# Shaping an antibody interface against a Helicobacter pylori iron transport protein

The target is putative Fe(2+) transport protein A from Helicobacter pylori. Its site combines a helix bearing basic and hydrophobic side chains with neighbouring strands that offer backbone hydrogen bonds and an exposed arginine.

Target sequence: MTLNEAIKDKTYEIVEIANCDEALKKRFLSFGIHEGVQCTLLHSSMKKATLSIKINRIQVALRSHEAQYLIIKESAQE

Starting antibody Fv: VH: QVQLQESGPGLVKPSQTLSLTCSFSGFSLSTNGSVVGWIRQPSGKGLEWLAHIYWVDLKFYNPSLKSRLTISKDTSKNQVSLKITSVTAADTAVYFCARIDPANFGTDSWGQGTLVTVSS VL: DIQMTQSTSSLSASVGDRVTITCRASQSIEDLLNWYQQKPGKAVKLLIYWADELQSGVPSRFSGSGSGTDYTLTISSLQQEDFATYFCQQVFTDEYTFGQGTKLEIK

This is the structural model for those sequences.
Amino acid sequence: MTLNEAIKDKTYEIVEIANCDEALKKRFLSFGIHEGVQCTLLHSSMKKATLSIKINRIQVALRSHEAQYLIIKESAQE
Amino acid sequence: QVQLQESGPGLVKPSQTLSLTCSFSGFSLSTNGSVVGWIRQPSGKGLEWLAHIYWVDLKFYNPSLKSRLTISKDTSKNQVSLKITSVTAADTAVYFCARIDPANFGTDSWGQGTLVTVSS
Amino acid sequence: DIQMTQSTSSLSASVGDRVTITCRASQSIEDLLNWYQQKPGKAVKLLIYWADELQSGVPSRFSGSGSGTDYTLTISSLQQEDFATYFCQQVFTDEYTFGQGTKLEIK
């Protein structure tokens, strides 16, 4: 599943960054987004055009067309 | 409480470099989660985004002005600077610095602005 | 560059009126649109982000709507303090652009 399919207040592990352009890769790496990192969905627009996530104690927004490149799995967290 | 204040030269001669400093309080670029940007407004006209800089080494520039703009930060002083080279009368404007919330892309705190006039 | 167009540069209205201000993007911006209020002598104020999300501390008479290329700011019952200039801004790309502004004046 991609980050666009995440559920609010659930924590996920990023398992893959799909092939995307170099500018977006730089943006991801600058935020600490890489394989193995955990993130929590905090907020999304009603139409899911934009997501706000918590990663490494920071809150960042990702546009839906950016988040599609982040492949996730649920974390074992209740 | 978030506050931002612009500091600039007031008057700059054509062809010179305009240097602006944003001093801010109530947040820090050294910890995380803040973005600072520069916007300008010529008298009686609209807002023009110039540049913004993240707490990480990530910067974006207005493409029509990119060759003349340099944004930088001094995290220890809570300052962000903008330089505009080779100024002309078209660069006369009120210059604002502002905080952008990285969690929603909203520019949620603005300075009061500083007028810069380019005149011989 | 994504061009943002506010086709109306000035509006006249009375206290109590319902006011709409429109903004059109040159391409779809997927609801990544903000609205701002500017008054002389005051700091610019964020009203709406993501097309329809109300910023904290903004009165509920302000609302946003639209999708794709066409967006609207609505003030449901105009107050004296709402006479100002209103700007839209796209944040779909990192090269942000503003509309040219709509000035709301007392009739």
């Amino acid at each position: 599943m991609t980050l666009n399919e995440a559920i609010k207040d659930k924590t996920y592990e990023i398992v893959e960054i799909a092939n995307c352009d170099e500018a977006l890769k730089k943006r991801f790496l600058s935020f600490g987004i890489h394989e193995g990192v955990q993130c929590t969905l905090l907020h999304s627009s009603m139409k899911k055009a934009t997501l706000s996530i918590k990663i490494n104690r920071i809150q960042v927004a990702l546009r839906s067309h950016e988040a599609q490149y982040l492949i996730i799995k649920e974390s074992a967290q209740e | 409480q978030v506050q931002l204040q612009e500091s600039g030269p007031g008057l700059v001669k054509p062809s010179q470099t305009l240097s602006l400093t944003c001093s801010f309080s109530g947040f820090s670029l050294s910890t995380n989660g803040s973005v600072v940007g520069w916007i300008r407004q010529p008298s009686g006209k609209g807002l023009e985004w110039l540049a913004h800089i993240y707490w990480v080494d990530l910067k974006f520039y207005n493409p029509s002005l990119k060759s003349r703009l340099t944004i930088s930060k001094d995290t220890s002083k809570n300052q962000v600077s903008l330089k505009i080279t080779s100024v002309t009368a078209a660069d006369t404007a009120v210059y604002f610095c502002a905080r952008i919330d990285p969690a929603n892309f909203g520019t949620d705190s603005w300075g009061q602005g500083t007028l810069v006039t380019v005149s011989s | 560059d994504i061009q943002m167009t506010q086709s109306t540069s000035s509006l006249s209205a009375s206290v109590g009126d319902r006011v709409t201000i429109t903004c059109r993007a040159s391409q779809s911006i997927e609801d990544l649109l903000n609205w701002y209020q500017q008054k002389p002598g005051k700091a610019v104020k964020l009203l709406i982000y993501w097309a329809d999300e109300l910023q904290s501390g903004v009165p509920s008479r302000f609302s946003g709507s639209g999708s794709g290329t066409d967006y609207t700011l609505t003030i449901s019952s105009l107050q004296q303090e709402d006479f100002a200039t209103y700007f839209c801004q796209q944040v779909f790309t990192d090269e942000y652009t503003f509309g040219q502004g709509t000035k709301l004046e007392i009739k």

All structures and binding effects here are predicted by computation, and none has been measured. Numbering runs sequentially along each chain. Antibody residues are marked heavy or light, and unmarked residues belong to the target.

At the start, heavy CDR-H2 meets the helix at Arg27, Ser30 and Phe31, while CDR-H3 and the light chain cover the strands around Thr50, Ala61 and Arg63. Each trial applies one or more swaps to the reference, the best design so far.

## Around target Arg63

Trial 1 combines heavy N32G, heavy F105E and light F92Y. Heavy Asn32 has no steady target contact, heavy Phe105 lies against Thr50, Ala61 and Arg63, and light Phe92 touches His65 while its backbone hydrogen-bonds to Arg63. The set is predicted to be harmless but no help, so the reference stays. Heavy Glu105 forms a salt bridge with Arg63, light Tyr92 keeps the old contacts, and heavy Gly32 makes none. The new charge pair may roughly offset the lost packing.

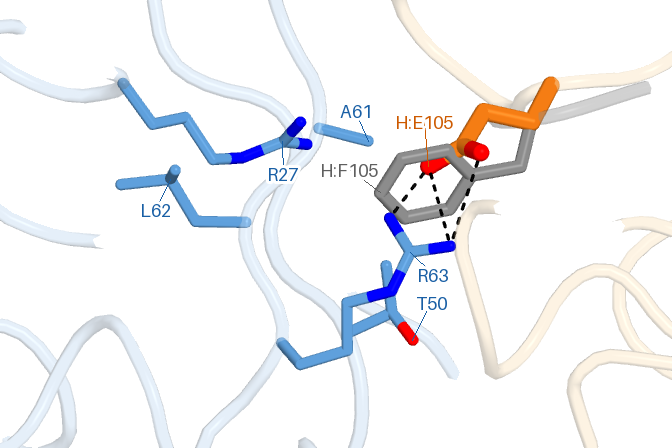
Heavy F105E, with the old side chain gray, the new one orange, and target Arg27, Thr50, Ala61, Leu62 and Arg63 blue. Only one of the repeated predictions is pictured each time, with dashes for its possible hydrogen bonds; the description keeps to bonds found in a majority of the models.

Trial 2 pairs heavy N32L, at that unengaged asparagine, with light L32W, whose leucine rests on Thr50 and Arg63. The modelled interaction gets weaker, and neither swap is kept. Heavy Leu32 reaches Phe31, Gly32 and Asn56, while light Trp32 adds Ala61, Leu62 and a hydrogen bond to the Ala49 backbone. However, heavy Tyr54 loses its bond to Arg27, and heavy Trp55 leaves Phe31 and Ile58. Disturbing CDR-H2 may cost more than the new contacts return.

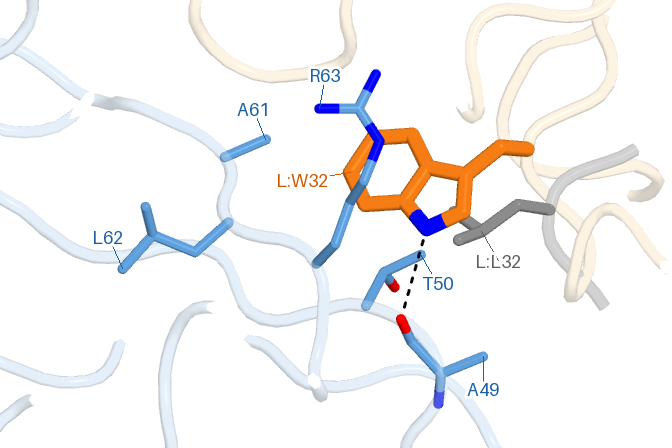
Light L32W beside target Ala49, Thr50, Ala61, Leu62 and Arg63.

Trial 3 makes light E30D, V91T and D94E. Light Glu30 grazes Ala49 and His65, the light Val91 backbone bonds to Arg63, and light Asp94 forms salt bridges with Arg27 and Arg63, close to the like-charged Glu66. The result is a poorer predicted binder and is set aside. Light Thr91 and light Glu94 preserve their predecessors' contacts, and light Asp30 settles on Ala49. Packing lost elsewhere, at Phe31 and Thr50, may contribute, but no single swap can be blamed.

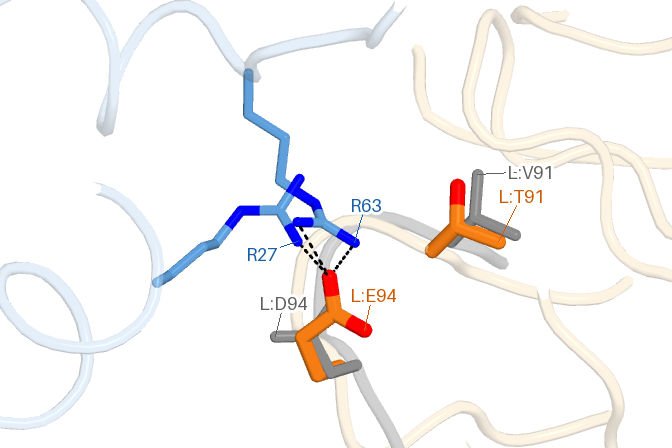
Light D94E and V91T with target Arg27 and Arg63.

## The aromatic residues and target Arg27

Trial 4 tests heavy F60Q, replacing a phenylalanine that only brushes Arg27. The swap is predicted to be very harmful and is dropped. The complex can no longer be modelled with confidence, so contacts cannot explain the result. Perhaps the ring supports the antibody's own loop structure.

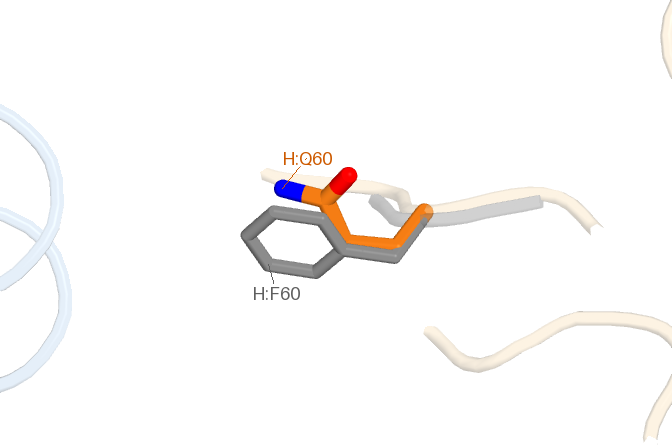
Heavy F60Q, with the old binder laid onto the new pose.

Trial 5 brings together heavy Y54K, light W50L and light F92H. Heavy Tyr54 hydrogen-bonds to Arg27 and leans on Phe31, light Trp50 covers His43, Ser44, Ser45 and Thr50, and light Phe92 meets Arg63 and His65. The design is far inferior by the score, and the reference holds. Its placement on the target is too uncertain to interpret, though replacing three large rings plausibly removes much of the fit.

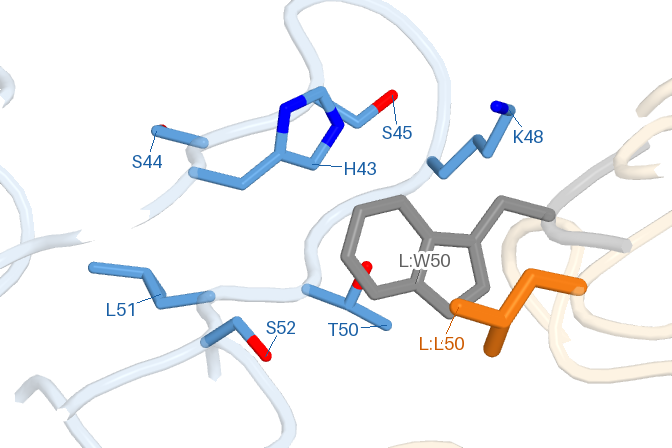
Light W50L near target His43, Ser44, Ser45, Thr50 and Ser52.

Trial 6 tries light E30F and D94Y, changing the glutamate that skims Ala49 and His65 and the aspartate that pairs with both arginines. The modelled interaction is about as strong as before, leaving the reference unchanged. Light Phe30 rests on Ala49, and light Tyr94 hydrogen-bonds to Arg27, Arg63 and Glu66 while lying against the arginines. These contacts, with less repulsion from Glu66, may compensate for the missing salt bridges.

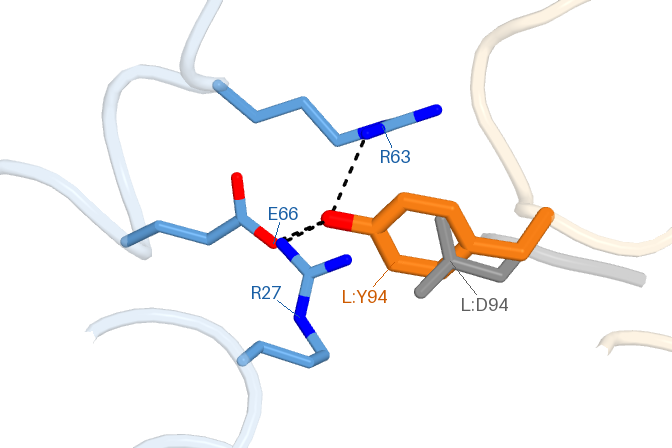
Light D94Y among target Arg27, Arg63 and Glu66.

## The heavy chain at the target helix

Trial 7 couples heavy N32L with heavy W55N. The asparagine has no steady partner, whereas the tryptophan sits against Phe31, Ile58 and Val60. The modelled interaction gets much stronger, and this design becomes the reference. Heavy Leu32 contacts Phe31, Gly32 and Asn56, and heavy Asn55 lies against Ser30. Heavy Gly33 gains a backbone-to-backbone hydrogen bond with Ser30, and heavy Val56 reaches Lys26. The smaller residue at heavy position 55 probably lets both loops settle differently along the helix.

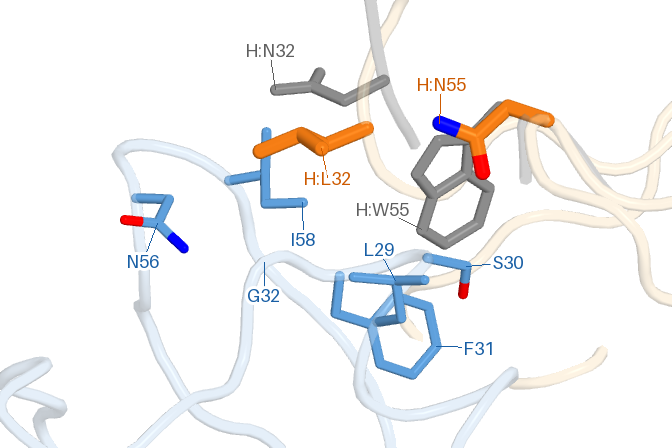
Heavy N32L and W55N near target Ser30, Phe31, Gly32, Asn56 and Ile58, with the old binder laid onto the new pose.

Trial 8 applies heavy N55W alone, returning tryptophan where asparagine touches Ser30. The swap is predicted to be harmful, so the asparagine stays. The ring makes only glancing contact with Leu29 and Ser30, and heavy Asp57 loses its salt bridge and backbone hydrogen bond to Lys26. This isolates a preference for asparagine over tryptophan here, likely because bulk hinders the loop's approach.

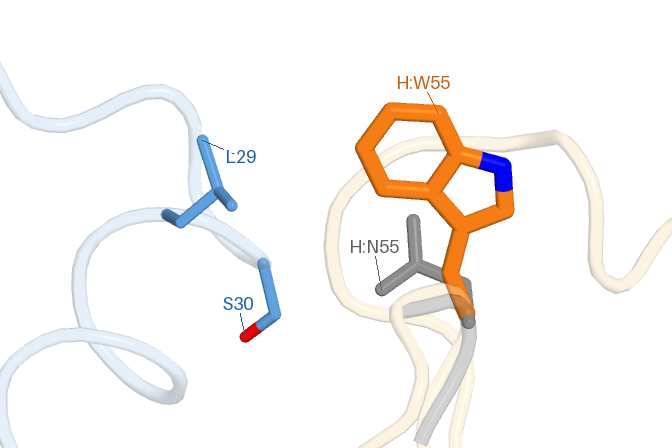
Heavy N55W next to target Leu29 and Ser30.

## CDR-L1, CDR-L3 and CDR-H1

Trial 9 introduces light L32W, Q55E and F92Y. Light Leu32 touches Thr50 and Arg63, light Gln55 has no steady contact, and light Phe92 meets Arg63 and His65. This is a better predicted binder, and all three swaps enter the reference. Light Trp32 spreads over Thr50, Ala61, Leu62 and Arg63 and hydrogen-bonds to the Ala49 backbone, while the other two positions gain nothing. An indole offers both a broad face and a hydrogen-bond donor, which would suit these strands, but its share is not isolated. The contrast with trial 2 suggests that accompanying residues matter.

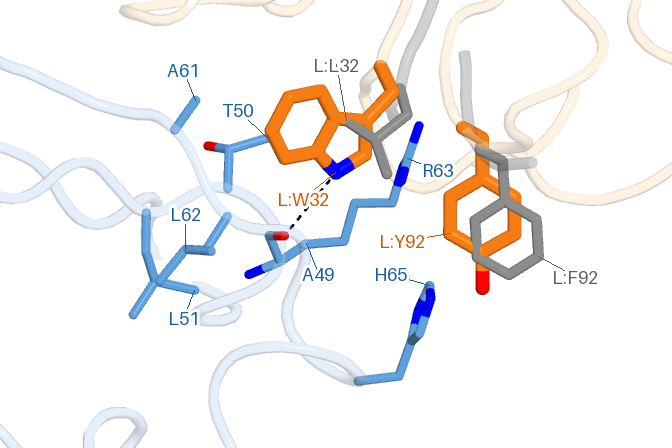
Light L32W and F92Y with target Ala49, Thr50, Ala61, Arg63 and His65.

Trial 10 uses heavy L32G to remove the side chain touching target Gly32 and Asn56. The design is about level by the score, and the leucine is retained. The glycine only skims Ser30 and Ile58, while light Glu30 gains a hydrogen bond to Ser64 and light Asp31 a salt bridge to Lys47. The leucine's packing appears dispensable, or readily offset.

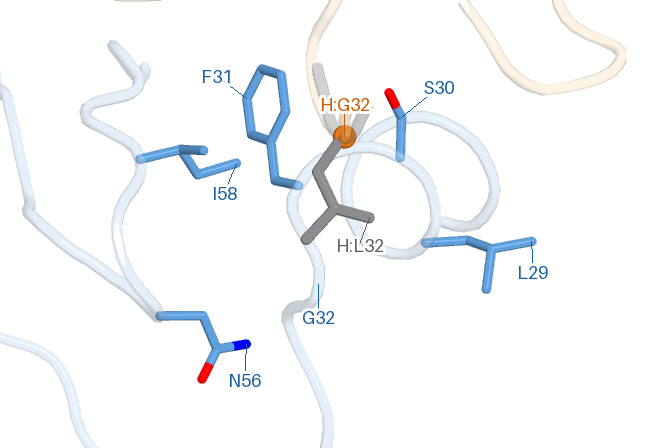
Heavy L32G beside target Ser30, Phe31, Gly32, Asn56 and Ile58.

Trial 11 makes light T93Y, at a threonine whose backbone hydrogen-bonds to Arg63. The modelled interaction gets weaker, so the swap is discarded. Light Tyr93 hardly reaches Arg63, and heavy Phe105 comes away from Ala61 and Arg63. The larger side chain may shift CDR-L3, spoiling even a contact made through the backbone.

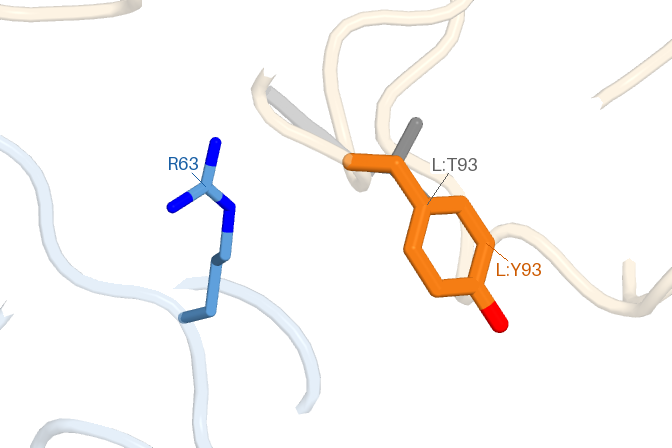
Light T93Y with target Arg63.

Trial 12 combines heavy N55W with light W32L and Y92F. Heavy Asn55 now hydrogen-bonds to Ser30, light Trp32 spans the strands, and light Tyr92 meets Arg63 and His65. The set is predicted to be very harmful and is not kept. Heavy Trp55 regains Phe31, Ile58 and Val60, but the bonds from heavy Gly33 to Ser30 and heavy Tyr54 to Arg27 disappear. Light Leu32 reaches only Thr50 and Arg63, and light Phe92 keeps the same contacts. The fit probably suffers at helix and strands together.

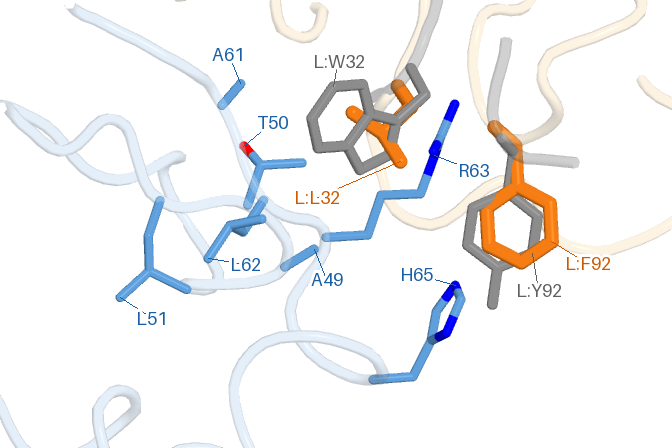
Light W32L and Y92F near target Ala49, Thr50, Ala61, Arg63 and His65.

## CDR-H3 and the target strands

Trial 13 tests heavy D101G, at an aspartate with no lasting target contact. The design is slightly superior by the score and becomes the reference. The glycine makes no steady contact either, although heavy Asp57 recovers its salt bridge with Lys26. Local contacts do not explain this small gain.

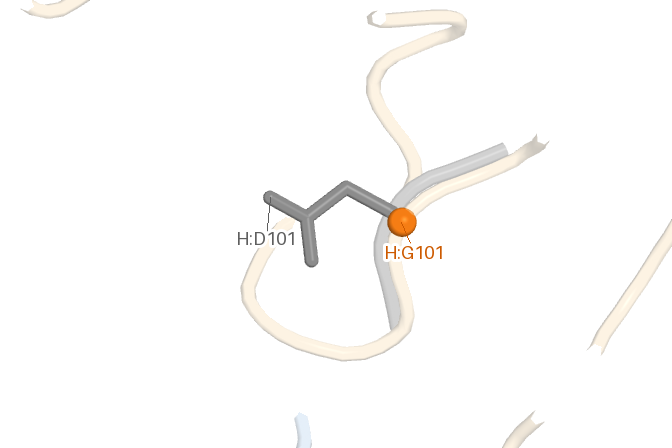
Heavy D101G in close-up.

Trial 14 pairs heavy L32N with light W32L. The heavy leucine touches target Gly32 and Asn56, and the light tryptophan covers the strands and bonds to Ala49. The result is a much poorer predicted binder, and the reference stands. Heavy Asn32 makes only fleeting contacts, and light Leu32 retains just Thr50 and Arg63. Heavy Ala103 also loses its backbone bond with Gln59, and light Asp94 its salt bridge to Arg27. Since heavy position 32 tolerates glycine, losing the tryptophan is a plausible cause, though asparagine could carry its own cost.

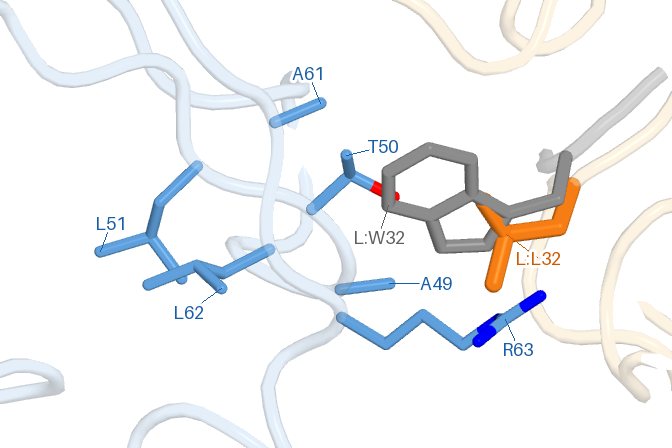
Light W32L against target Ala49, Thr50, Ala61, Leu62 and Arg63.

Trial 15 makes heavy V56H, heavy F105L and light W50Y. Heavy Val56 lies against Lys26, Leu29 and Ser30, heavy Phe105 against Ala61 and Arg63, and light Trp50 against His43, Thr50 and Ser52. The modelled interaction gets much weaker, and the swaps are dropped. Heavy His56 misses Lys26, heavy Leu105 scarcely meets the target, and light Tyr50 touches Thr50 and Ala61 only. Hydrogen bonds to Ser30 and Lys26 also vanish, suggesting a looser fit in several places.

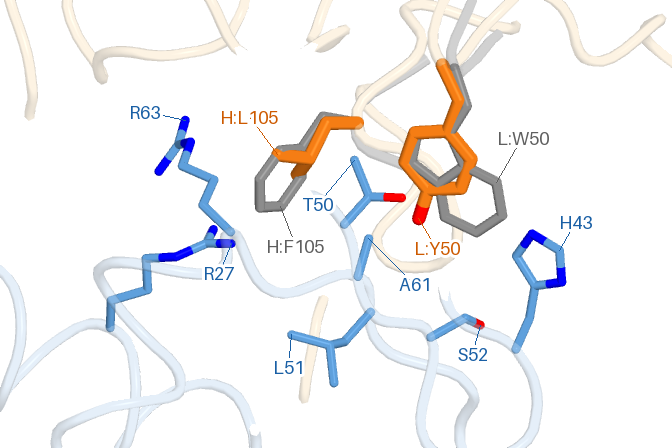
Light W50Y and heavy F105L with target His43, Thr50, Ser52, Ala61 and Arg63.

Trial 16 joins heavy N55V to light W50Q, replacing the asparagine bonded to Ser30 and the tryptophan over His43, Thr50 and Ser52. The pair is predicted to be very harmful and is not adopted. Heavy Val55 touches Ser30, but its side chain cannot hydrogen-bond. Light Gln50 keeps Thr50 and bonds to Ser52, yet leaves His43. The missing polar bond, the missing ring or both may be responsible.

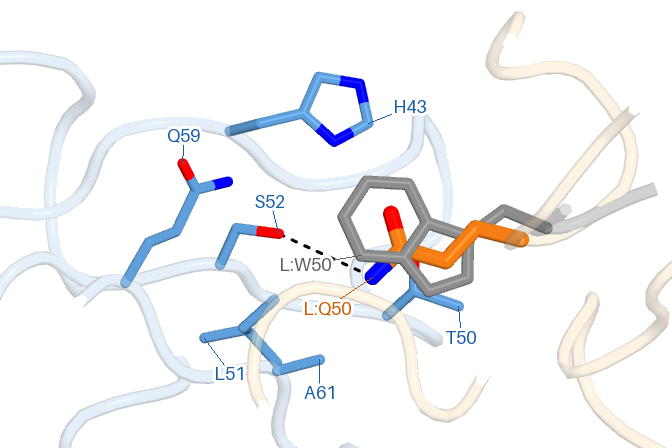
Light W50Q near target His43, Thr50, Ser52, Gln59 and Ala61.

## The whole interface

The best design comes from trial 13 and is a far better predicted binder than the start, with a confidently modelled interface. It carries heavy N32L, W55N and D101G, and light L32W, Q55E and F92Y.

Final design: VH: QVQLQESGPGLVKPSQTLSLTCSFSGFSLSTLGSVVGWIRQPSGKGLEWLAHIYNVDLKFYNPSLKSRLTISKDTSKNQVSLKITSVTAADTAVYFCARIGPANFGTDSWGQGTLVTVSS VL: DIQMTQSTSSLSASVGDRVTITCRASQSIEDWLNWYQQKPGKAVKLLIYWADELESGVPSRFSGSGSGTDYTLTISSLQQEDFATYFCQQVYTDEYTFGQGTKLEIK

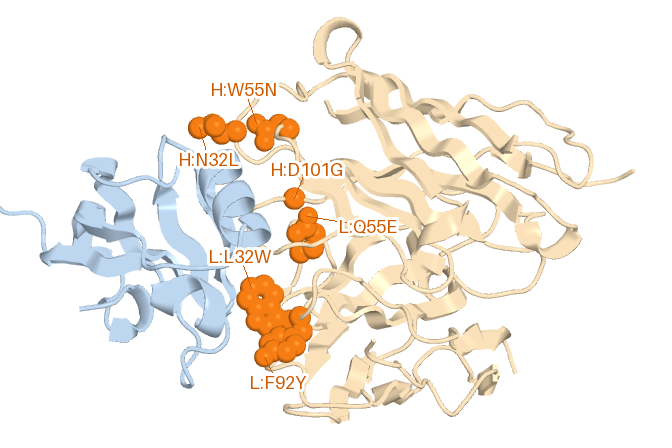
The whole final complex, with the target pale blue, the binder pale orange and side chains that differ from the start as orange spheres.

Along the target helix, the predictions favor a compact, polar residue at heavy position 55, where asparagine bonds to Ser30 and outperforms tryptophan. Around it, the heavy Gly33 backbone meets Ser30, heavy Tyr54 bonds to Arg27, heavy Asp57 pairs with Lys26, and heavy Val56 and heavy Leu58 supply aliphatic packing. Heavy position 32 accepts leucine or glycine.

On the strands, the favored designs have broad aromatic side chains: light Trp50, heavy Phe105 and, when accompanied by heavy Asn55, light Trp32. That evidence comes from combined swaps. Heavy Pro102 and heavy Ala103 pair with the target backbone, while Arg63 is held by CDR-L3 backbone bonds and by light Asp94, whose negative charge also serves Arg27.

The predictions argue against bulky rings at heavy position 55 or light position 93, against designs that shrink the light-chain tryptophans, and against glutamine in place of heavy Phe60, however little that ring touches the target.